Shaping a minibinder for a Gila monster phospholipase A2

A protein surface that mixes oily side chains, charged groups and exposed backbone poses a chemical bargain: a binder gains by shielding the nonpolar parts from water, but pays for each polar group it buries without a partner. The site here, formed by a helix and neighbouring loops, presented such a mixture. The target was phospholipase A2 (isozymes PA3A/PA3B/PA5) from Heloderma suspectum, and the starting binder was a 78-residue protein with three helices.

Target sequence: GAFIMPGTLWCGAGNAASDYSQLGTEKDTDMCCRDHDHCENWISALEYKHGMRNYYPSTISHCDCDNQFRSCLMKLKDGTADYVGQTYFNVLKIPCFELEEGEGCVDWNFWLECTESKIMPVAKLVSAAPYQAQAETQSGEGR

Starting binder sequence: NIFESYEQQFDYYYLALQFLARRIAEGKLEGVEEALDDIEEELREILKRSDLTDEDRAEFEEALRMVPRLKRELAAKQ

Predicted structure:
Amino acid sequence: GAFIMPGTLWCGAGNAASDYSQLGTEKDTDMCCRDHDHCENWISALEYKHGMRNYYPSTISHCDCDNQFRSCLMKLKDGTADYVGQTYFNVLKIPCFELEEGEGCVDWNFWLECTESKIMPVAKLVSAAPYQAQAETQSGEGR
Amino acid sequence: NIFESYEQQFDYYYLALQFLARRIAEGKLEGVEEALDDIEEELREILKRSDLTDEDRAEFEEALRMVPRLKRELAAKQ
Repeated sequence: GAFIMPGTLWCGAGNAASDYSQLGTEKDTDMCCRDHDHCENWISALEYKHGMRNYYPSTISHCDCDNQFRSCLMKLKDGTADYVGQTYFNVLKIPCFELEEGEGCVDWNFWLECTESKIMPVAKLVSAAPYQAQAETQSGEGR
Repeated sequence: NIFESYEQQFDYYYLALQFLARRIAEGKLEGVEEALDDIEEELREILKRSDLTDEDRAEFEEALRMVPRLKRELAAKQ
């Protein structure tokens, strides 16, 4: 999207920070975004990973990361944090994934047919949970 | 294109404009004009779409009208 997130370096596509310690003026919100950007389990747009092809045009993260992100933002009770959370969870509705034991493909032939599978943690999509804004009630009108 | 509907796309811009309005009111002006310019350009592109219903068009036109108003408020605080 065309949105630029004033006051942050880590909240948006990619990051604008020159190193891990750098934060925008909205420090608390930006720390939540920074932590989310460093999630250990994620699948890039259109990537095959964890036994699943991510068909979304954006990165999806393990639900632990998205749950922690949502909680981090909600705890701040801040207008900037609420904006980030509402955009990610309520407007864009980015899903997350859990890992479950299942059969996952680990090898393919020239024709991209699966030639070897094993029982492994496999990603299963979970729909976005709603974000509940807490900074101002007058801005909570739905659209 | 990450939007599934014009309603979702409108909600995206409306929320962004509400956020920028709040930042202007609070005197937190860094990056606001650039964001308003980007939103204005994108809304003008959306309004060129031939598949907008009259209702969708009216909503995006209202969002677009917010931009010059917010730019005047921004200028008054600088």

All structures and effects on binding were computed, and none was tested by experiment. Each variant was made from the running best, initially the starting design, and compared with it.

1. Q8N shortened a glutamine in binder helix 1 that lay against target V91 and hydrogen-bonded to its backbone. The modelled interface deteriorated, and Q8 was kept. The asparagine only grazed target V91 and K93, and binder L15 lost contact with target Q86 and T87, although new contacts appeared elsewhere. Asparagine carries the same amide on a chain one carbon shorter, so it probably could not reach the backbone partner.

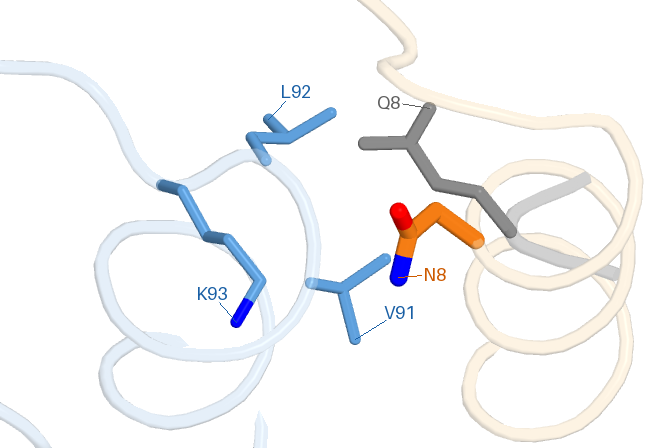
Q8N is shown with target V91, L92 and K93, with the old side chain gray, the new one orange and target residues blue. Each close-up shows one of several predicted models, with close polar atoms joined by dashes; a bond that most other predictions lack is treated as absent in the text.

2. A16V enlarged a helix 1 alanine that sat against target F3 and Y83. This variant was dropped because the modelled interface deteriorated. The valine touched target F3 but no longer Y83, and the binder shifted, separating its L15 from target T87. A branched side chain may have been too bulky where the helix approached these aromatic rings.

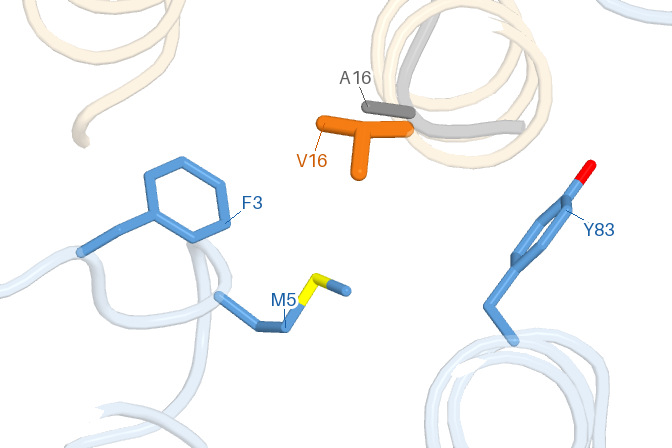
A16V is shown with target F3, M5 and Y83.

3. Y14K, L15F and S50P were made together. In helix 1, Y14 had touched target R143 and L15 had rested on target Y83, Q86 and T87, while loop residue S50 had no lasting target contact. The modelled interface deteriorated sharply, and the set was discarded. The binder could no longer be placed reliably. Crowding by phenylalanine or repulsion between lysine and target R143 was plausible, but neither was tested alone.

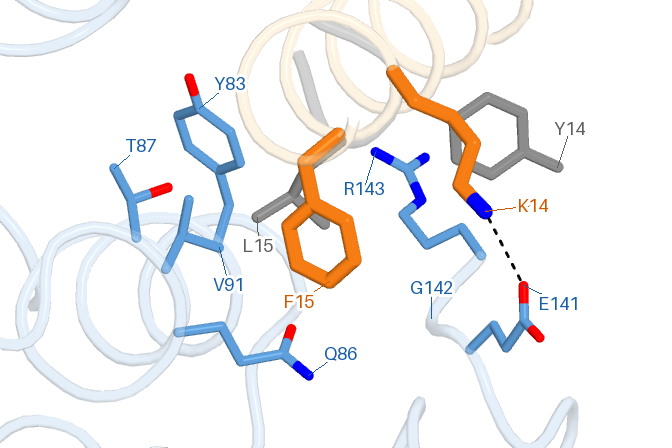
L15F and Y14K are shown with target Y83, Q86, T87, V91, E141, G142 and R143.

4. K71R exchanged one positive residue for another in helix 3, at a position with no steady hold on the target. The modelled interface was essentially unchanged, so K71 stayed. Arginine found no partner either, which probably explained the indifference, although binder Y14 lost its contact with target R143.

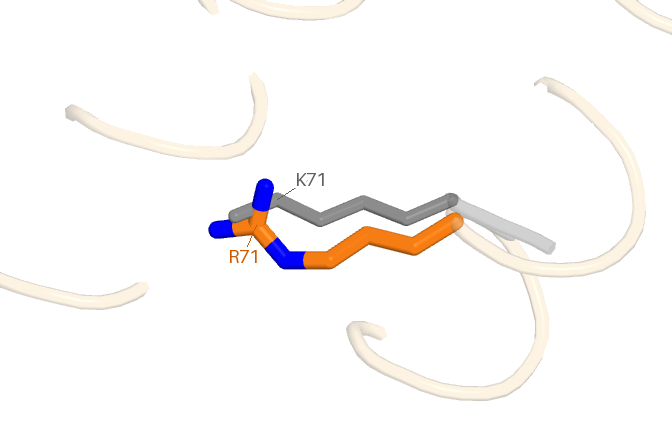
K71R is shown, with no target residue near enough to draw.

5. R23Q removed the charge from a helix 1 arginine that touched target P6, formed a salt bridge with target E26 and hydrogen-bonded to target T80. The modelled interface held about level, and R23 was retained. Glutamine only brushed E26 and T80, but binder Y13 and E42 gained hydrogen bonds to the backbone of target G1. These may have offset the lost salt bridge.

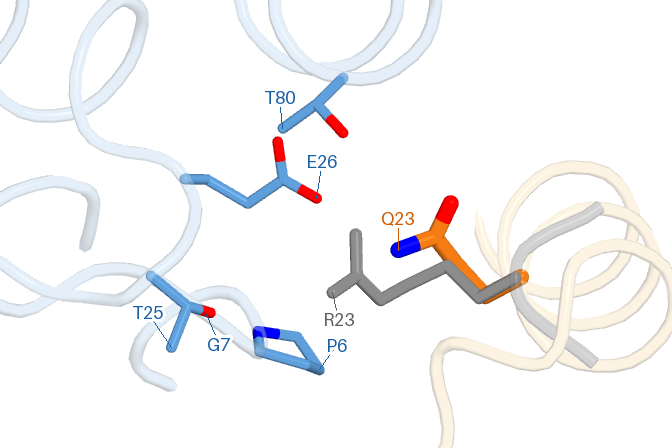
R23Q is shown with target P6, G7, T25, E26 and T80.

6. F3L replaced an aromatic residue in the binder's N-terminal loop that leaned on target L92. A large deterioration of the modelled interface followed, and the phenylalanine stayed. No dependable binding arrangement emerged. Leucine is also hydrophobic, so the size or flat shape of the ring may have mattered beyond its oiliness.

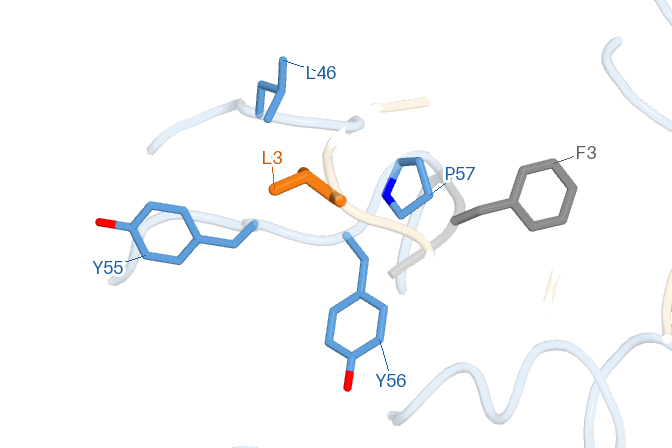
F3L is shown with target L46, Y55, Y56 and P57, with the old binder laid onto the new pose.

7. K28D reversed the charge of a binder loop lysine that formed a salt bridge with target E26. The modelled interface deteriorated severely, and the mutation was rejected. The binder's position became uncertain. A likely cause was that a short acidic side chain turned attraction to E26 into repulsion.

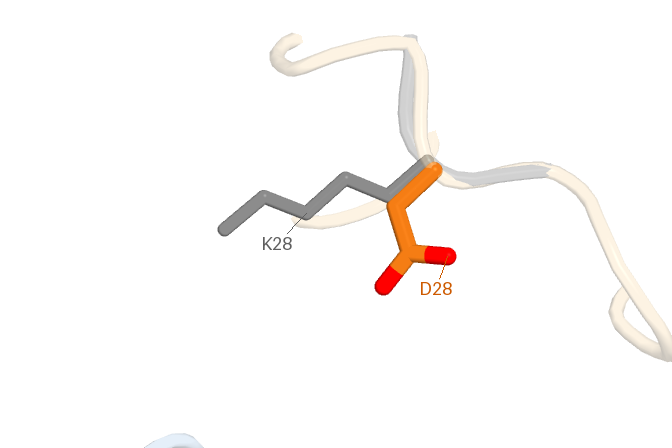
K28D is shown with the old binder laid onto the new pose and no target residue near enough to draw.

8. R22I, R23K and K28R altered three basic residues in helix 1 and the following loop. R22 had paired with target E136, R23 and K28 had both paired with target E26, and R23 had also contacted target P6 and T80. Together they made the modelled interface deteriorate greatly, and none was kept. No trustworthy pose remained, even though positions 23 and 28 were still positive. Either altered side-chain geometry or the loss of R22 could have been responsible.

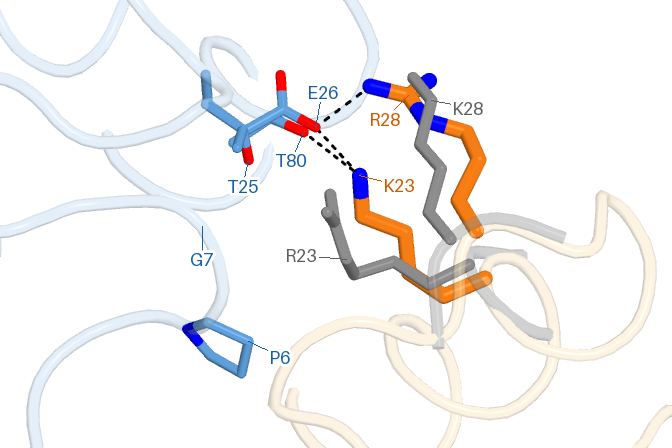
R23K and K28R are shown with target P6, G7, T25, E26 and T80.

9. D11Q put a longer, neutral side chain in place of a helix 1 aspartate lying against target V91. Little changed in the quality of the modelled interface, and the running best stood. Glutamine scarcely reached V91, while binder Y14 and L15 lost contact with target R143 and T87, respectively. The aspartate's charge therefore seemed dispensable.

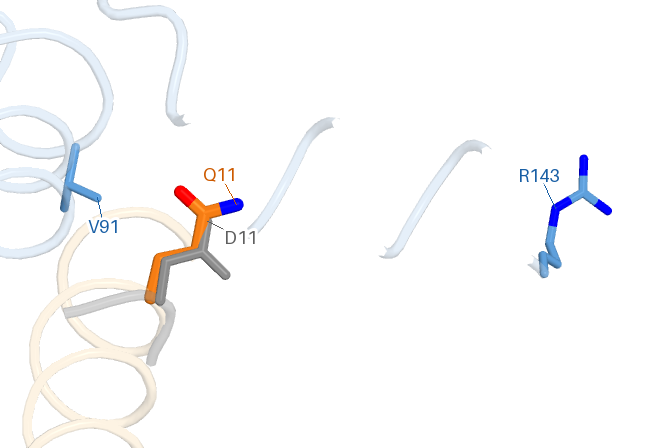
D11Q is shown with target V91 and R143.

10. F19L trimmed a helix 1 phenylalanine that spanned target M5, T80 and Y83. The modelled interface deteriorated, so F19 remained. Leucine kept M5 and Y83 but missed T80, and the binder shifted, gaining some contacts while breaking the salt bridge from its K28 to target E26. The broad ring probably helped to hold the helix in register.

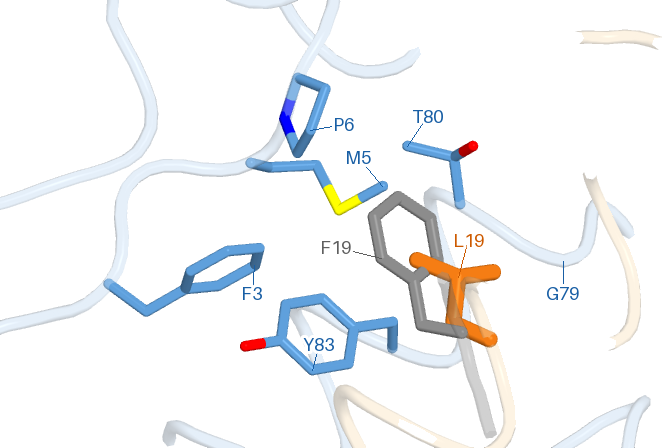
F19L is shown with target F3, M5, P6, G79, T80 and Y83.

11. D11V, Y12W and D38V made helices 1 and 2 more hydrophobic. D11 had touched target V91, Y12 had touched target T87, and D38 had skimmed target A2 and I4. The modelled interface deteriorated steeply, and the variant was abandoned. With no reliable placement, contacts could not explain why. Tryptophan may have been too large, or the valines may have weakened the helices.

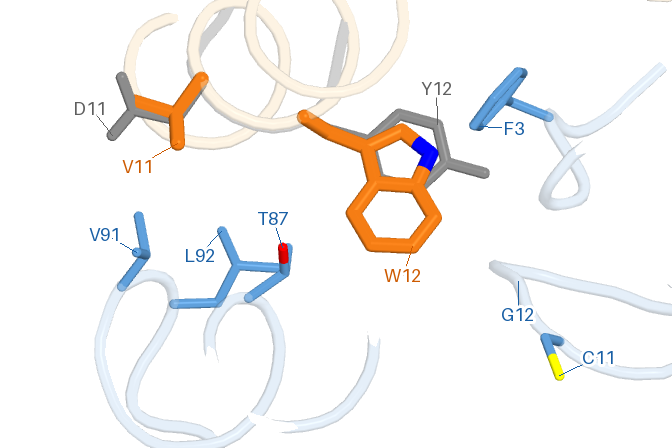
Y12W and D11V are shown with target F3, C11, G12, T87, V91 and L92, with the old binder laid onto the new pose.

12. S50P, now alone, changed the loop serine between helices 2 and 3, which had no persistent target contact. The modelled interface improved slightly, making this the running best. Proline made no such contact either, but its ring restricts the backbone and may have steadied the loop. The result also suggested that the trouble in variant 3 came from Y14K, L15F or both.

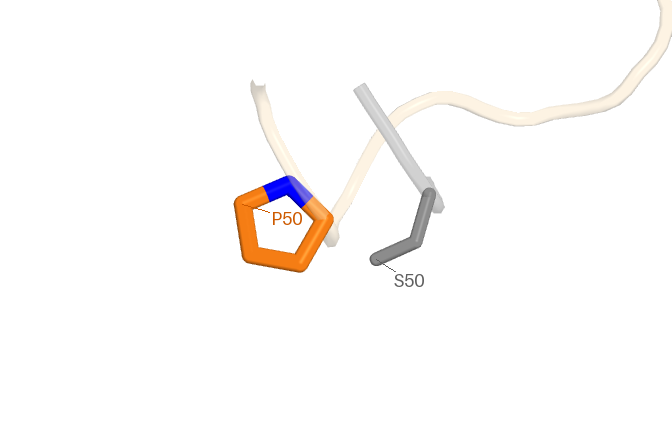
S50P is shown, with no target residue close enough to include.

13. A63L enlarged a helix 3 alanine that did not engage the target. The modelled interface neither improved nor deteriorated appreciably, and A63 was kept. Leucine also stayed clear of the target. Elsewhere, binder R22 gained a salt bridge to target E136 while binder Y12 lost contact with target L92, changes that may have balanced.

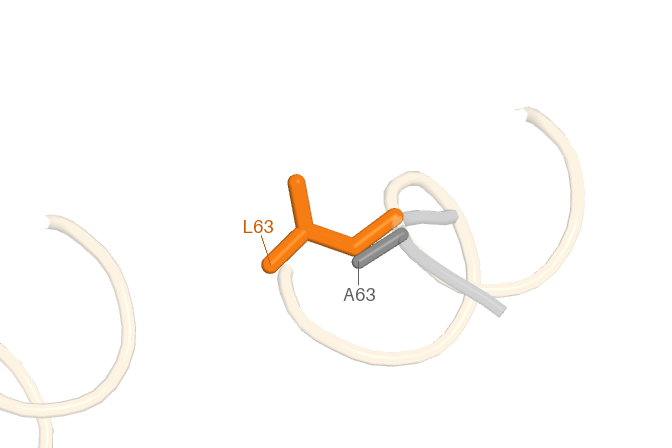
A63L is shown, with no target residue within drawing distance.

14. D38S replaced a helix 2 aspartate that, in the running best, lightly touched target F3. The modelled interface improved, and the mutation was carried forward with S50P. Serine made no lasting target contact, so no new bond explained the gain. Removing a carboxylate from beside a nonpolar ring may have lowered the cost of excluding water there.

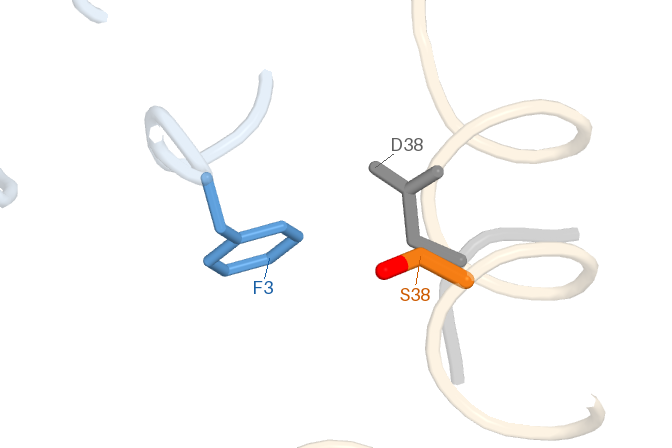
D38S is shown with target F3.

15. A16K, R23N and K28R were combined in helix 1 and the following loop. A16 had sat against target Y83, R23 had touched target P6, and both R23 and K28 had formed salt bridges with target E26. The deterioration of the modelled interface was large, and all three were discarded. The binder had no well-defined position. Lysine may have crowded a spot where even valine fared poorly, but the other mutations could also have contributed.

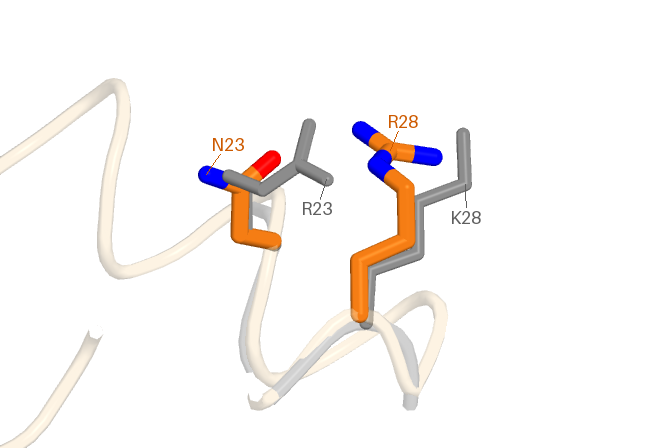
R23N and K28R are shown with the old binder laid onto the new pose and no target residue near enough to draw.

16. I46V removed one carbon from a helix 2 residue with no regular target contact. The modelled interface stayed about the same, and the mutation was not adopted. Valine likewise had no target partner. Binder D11 and Y14 gained contacts at the target's C-terminal G142 and R143, which apparently added little.

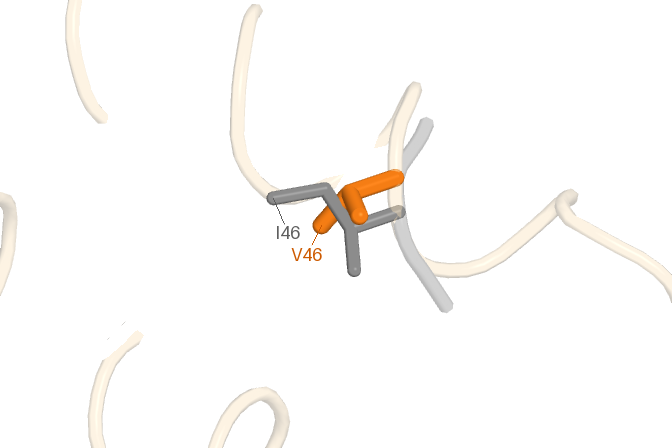
I46V is shown, with no target residue close enough to include.

17. R23S cut back the helix 1 arginine that lay on target P6 and paired with target E26. The modelled interface deteriorated drastically, so R23 stayed. No convincing pose was found. Since neutral glutamine had been tolerated, lost charge alone was an unlikely explanation. Serine's shorter reach or weaker preference for helices may have mattered, as may the two mutations acquired in between.

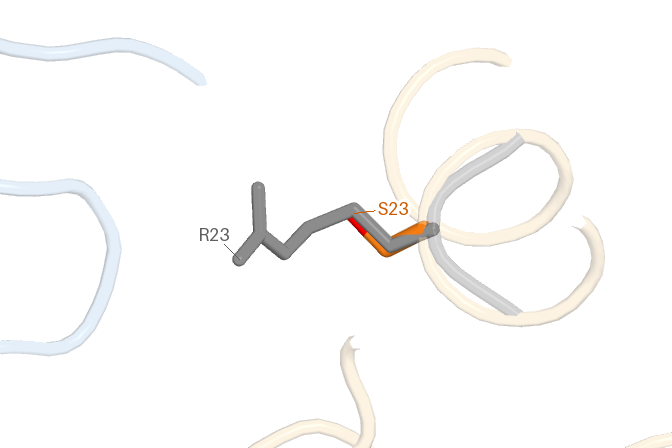
R23S is shown with the old binder laid onto the new pose and no target residue within drawing distance.

18. E4K reversed a charge in the binder's N-terminal loop, where glutamate only grazed target Y56. The modelled interface was much as before, and E4 was retained. Lysine grazed the same tyrosine. Unlike binder K28, this residue had no salt bridge to lose, which probably made its charge unimportant.

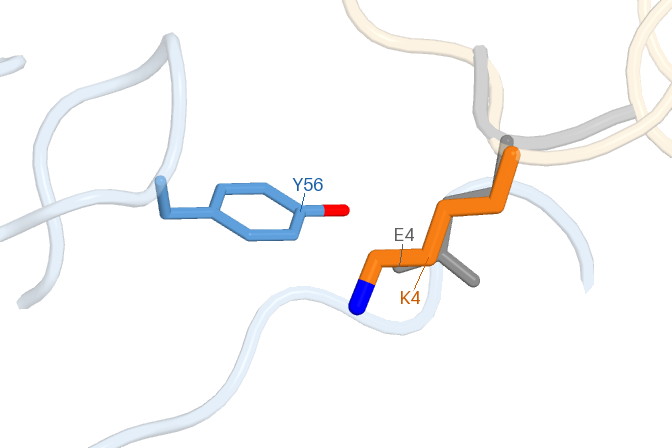
E4K is shown with target Y56.

19. I46V in helix 2 was joined by P68A and K77A in helix 3, all at positions without sustained target contact. The modelled interface improved, and this variant became the running best. None of the new residues engaged the target, so contacts did not explain the gain. Replacing proline with helix-favoring alanine may have regularized helix 3. However, only I46V had been tried alone, with no clear effect, so no single mutation could be credited.

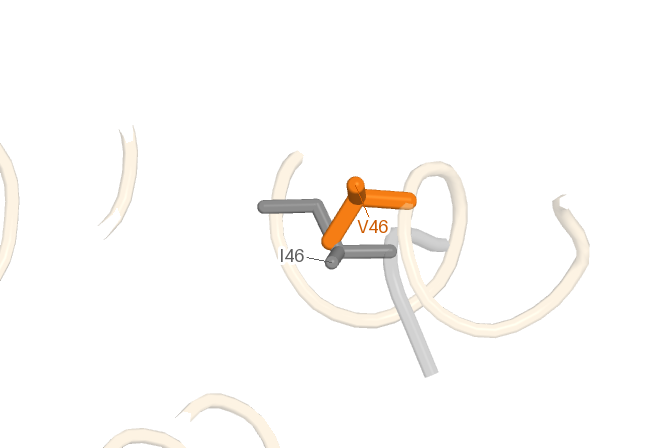
I46V is shown, with no target residue near enough to draw.

The overall best was variant 19, carrying D38S, I46V, S50P, P68A and K77A. Its modelled interface was confidently predicted and had improved greatly over the start, although none of the five new residues made steady contact with the target.

Final binder sequence: NIFESYEQQFDYYYLALQFLARRIAEGKLEGVEEALDSIEEELREVLKRPDLTDEDRAEFEEALRMVARLKRELAAAQ

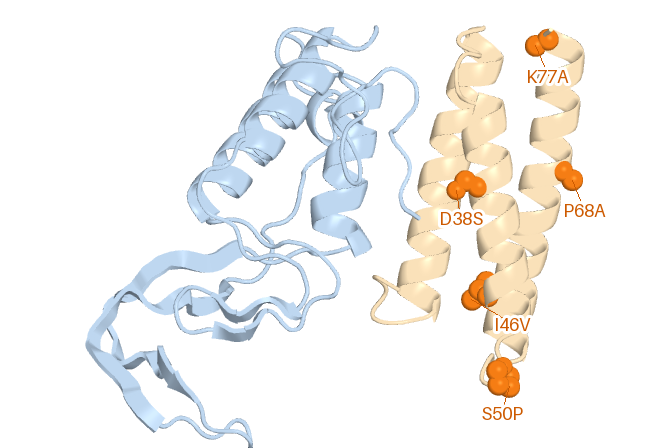
The whole final complex is shown with the target pale blue, the binder pale orange and side chains that differ from the start as orange spheres.

The predictions favored a binder whose first helix and flanking loops carried most of the interface. At one end, binder I2 and F3 covered target L92, with phenylalanine preferred to leucine at position 3, and Q8 supplied an amide long enough to reach the backbone of target V91 and L92. In the middle, binder Y12, L15, A16 and F19 lined the target helix around T80, Y83 and T87, with a small side chain favored at 16 and a broad ring at 19. At the other end, binder R23 and K28 offered positive charge to target E26, although glutamine was tolerated at 23.

The predictions disfavored shortening the side chains at binder positions 3, 8 and 19, adding bulk at 16, placing serine at 23 or placing an acid at 28. They favored preserving that contact face, setting a small neutral residue at binder position 38 near target F3, and choosing residues away from the interface that plausibly supported the binder's own fold.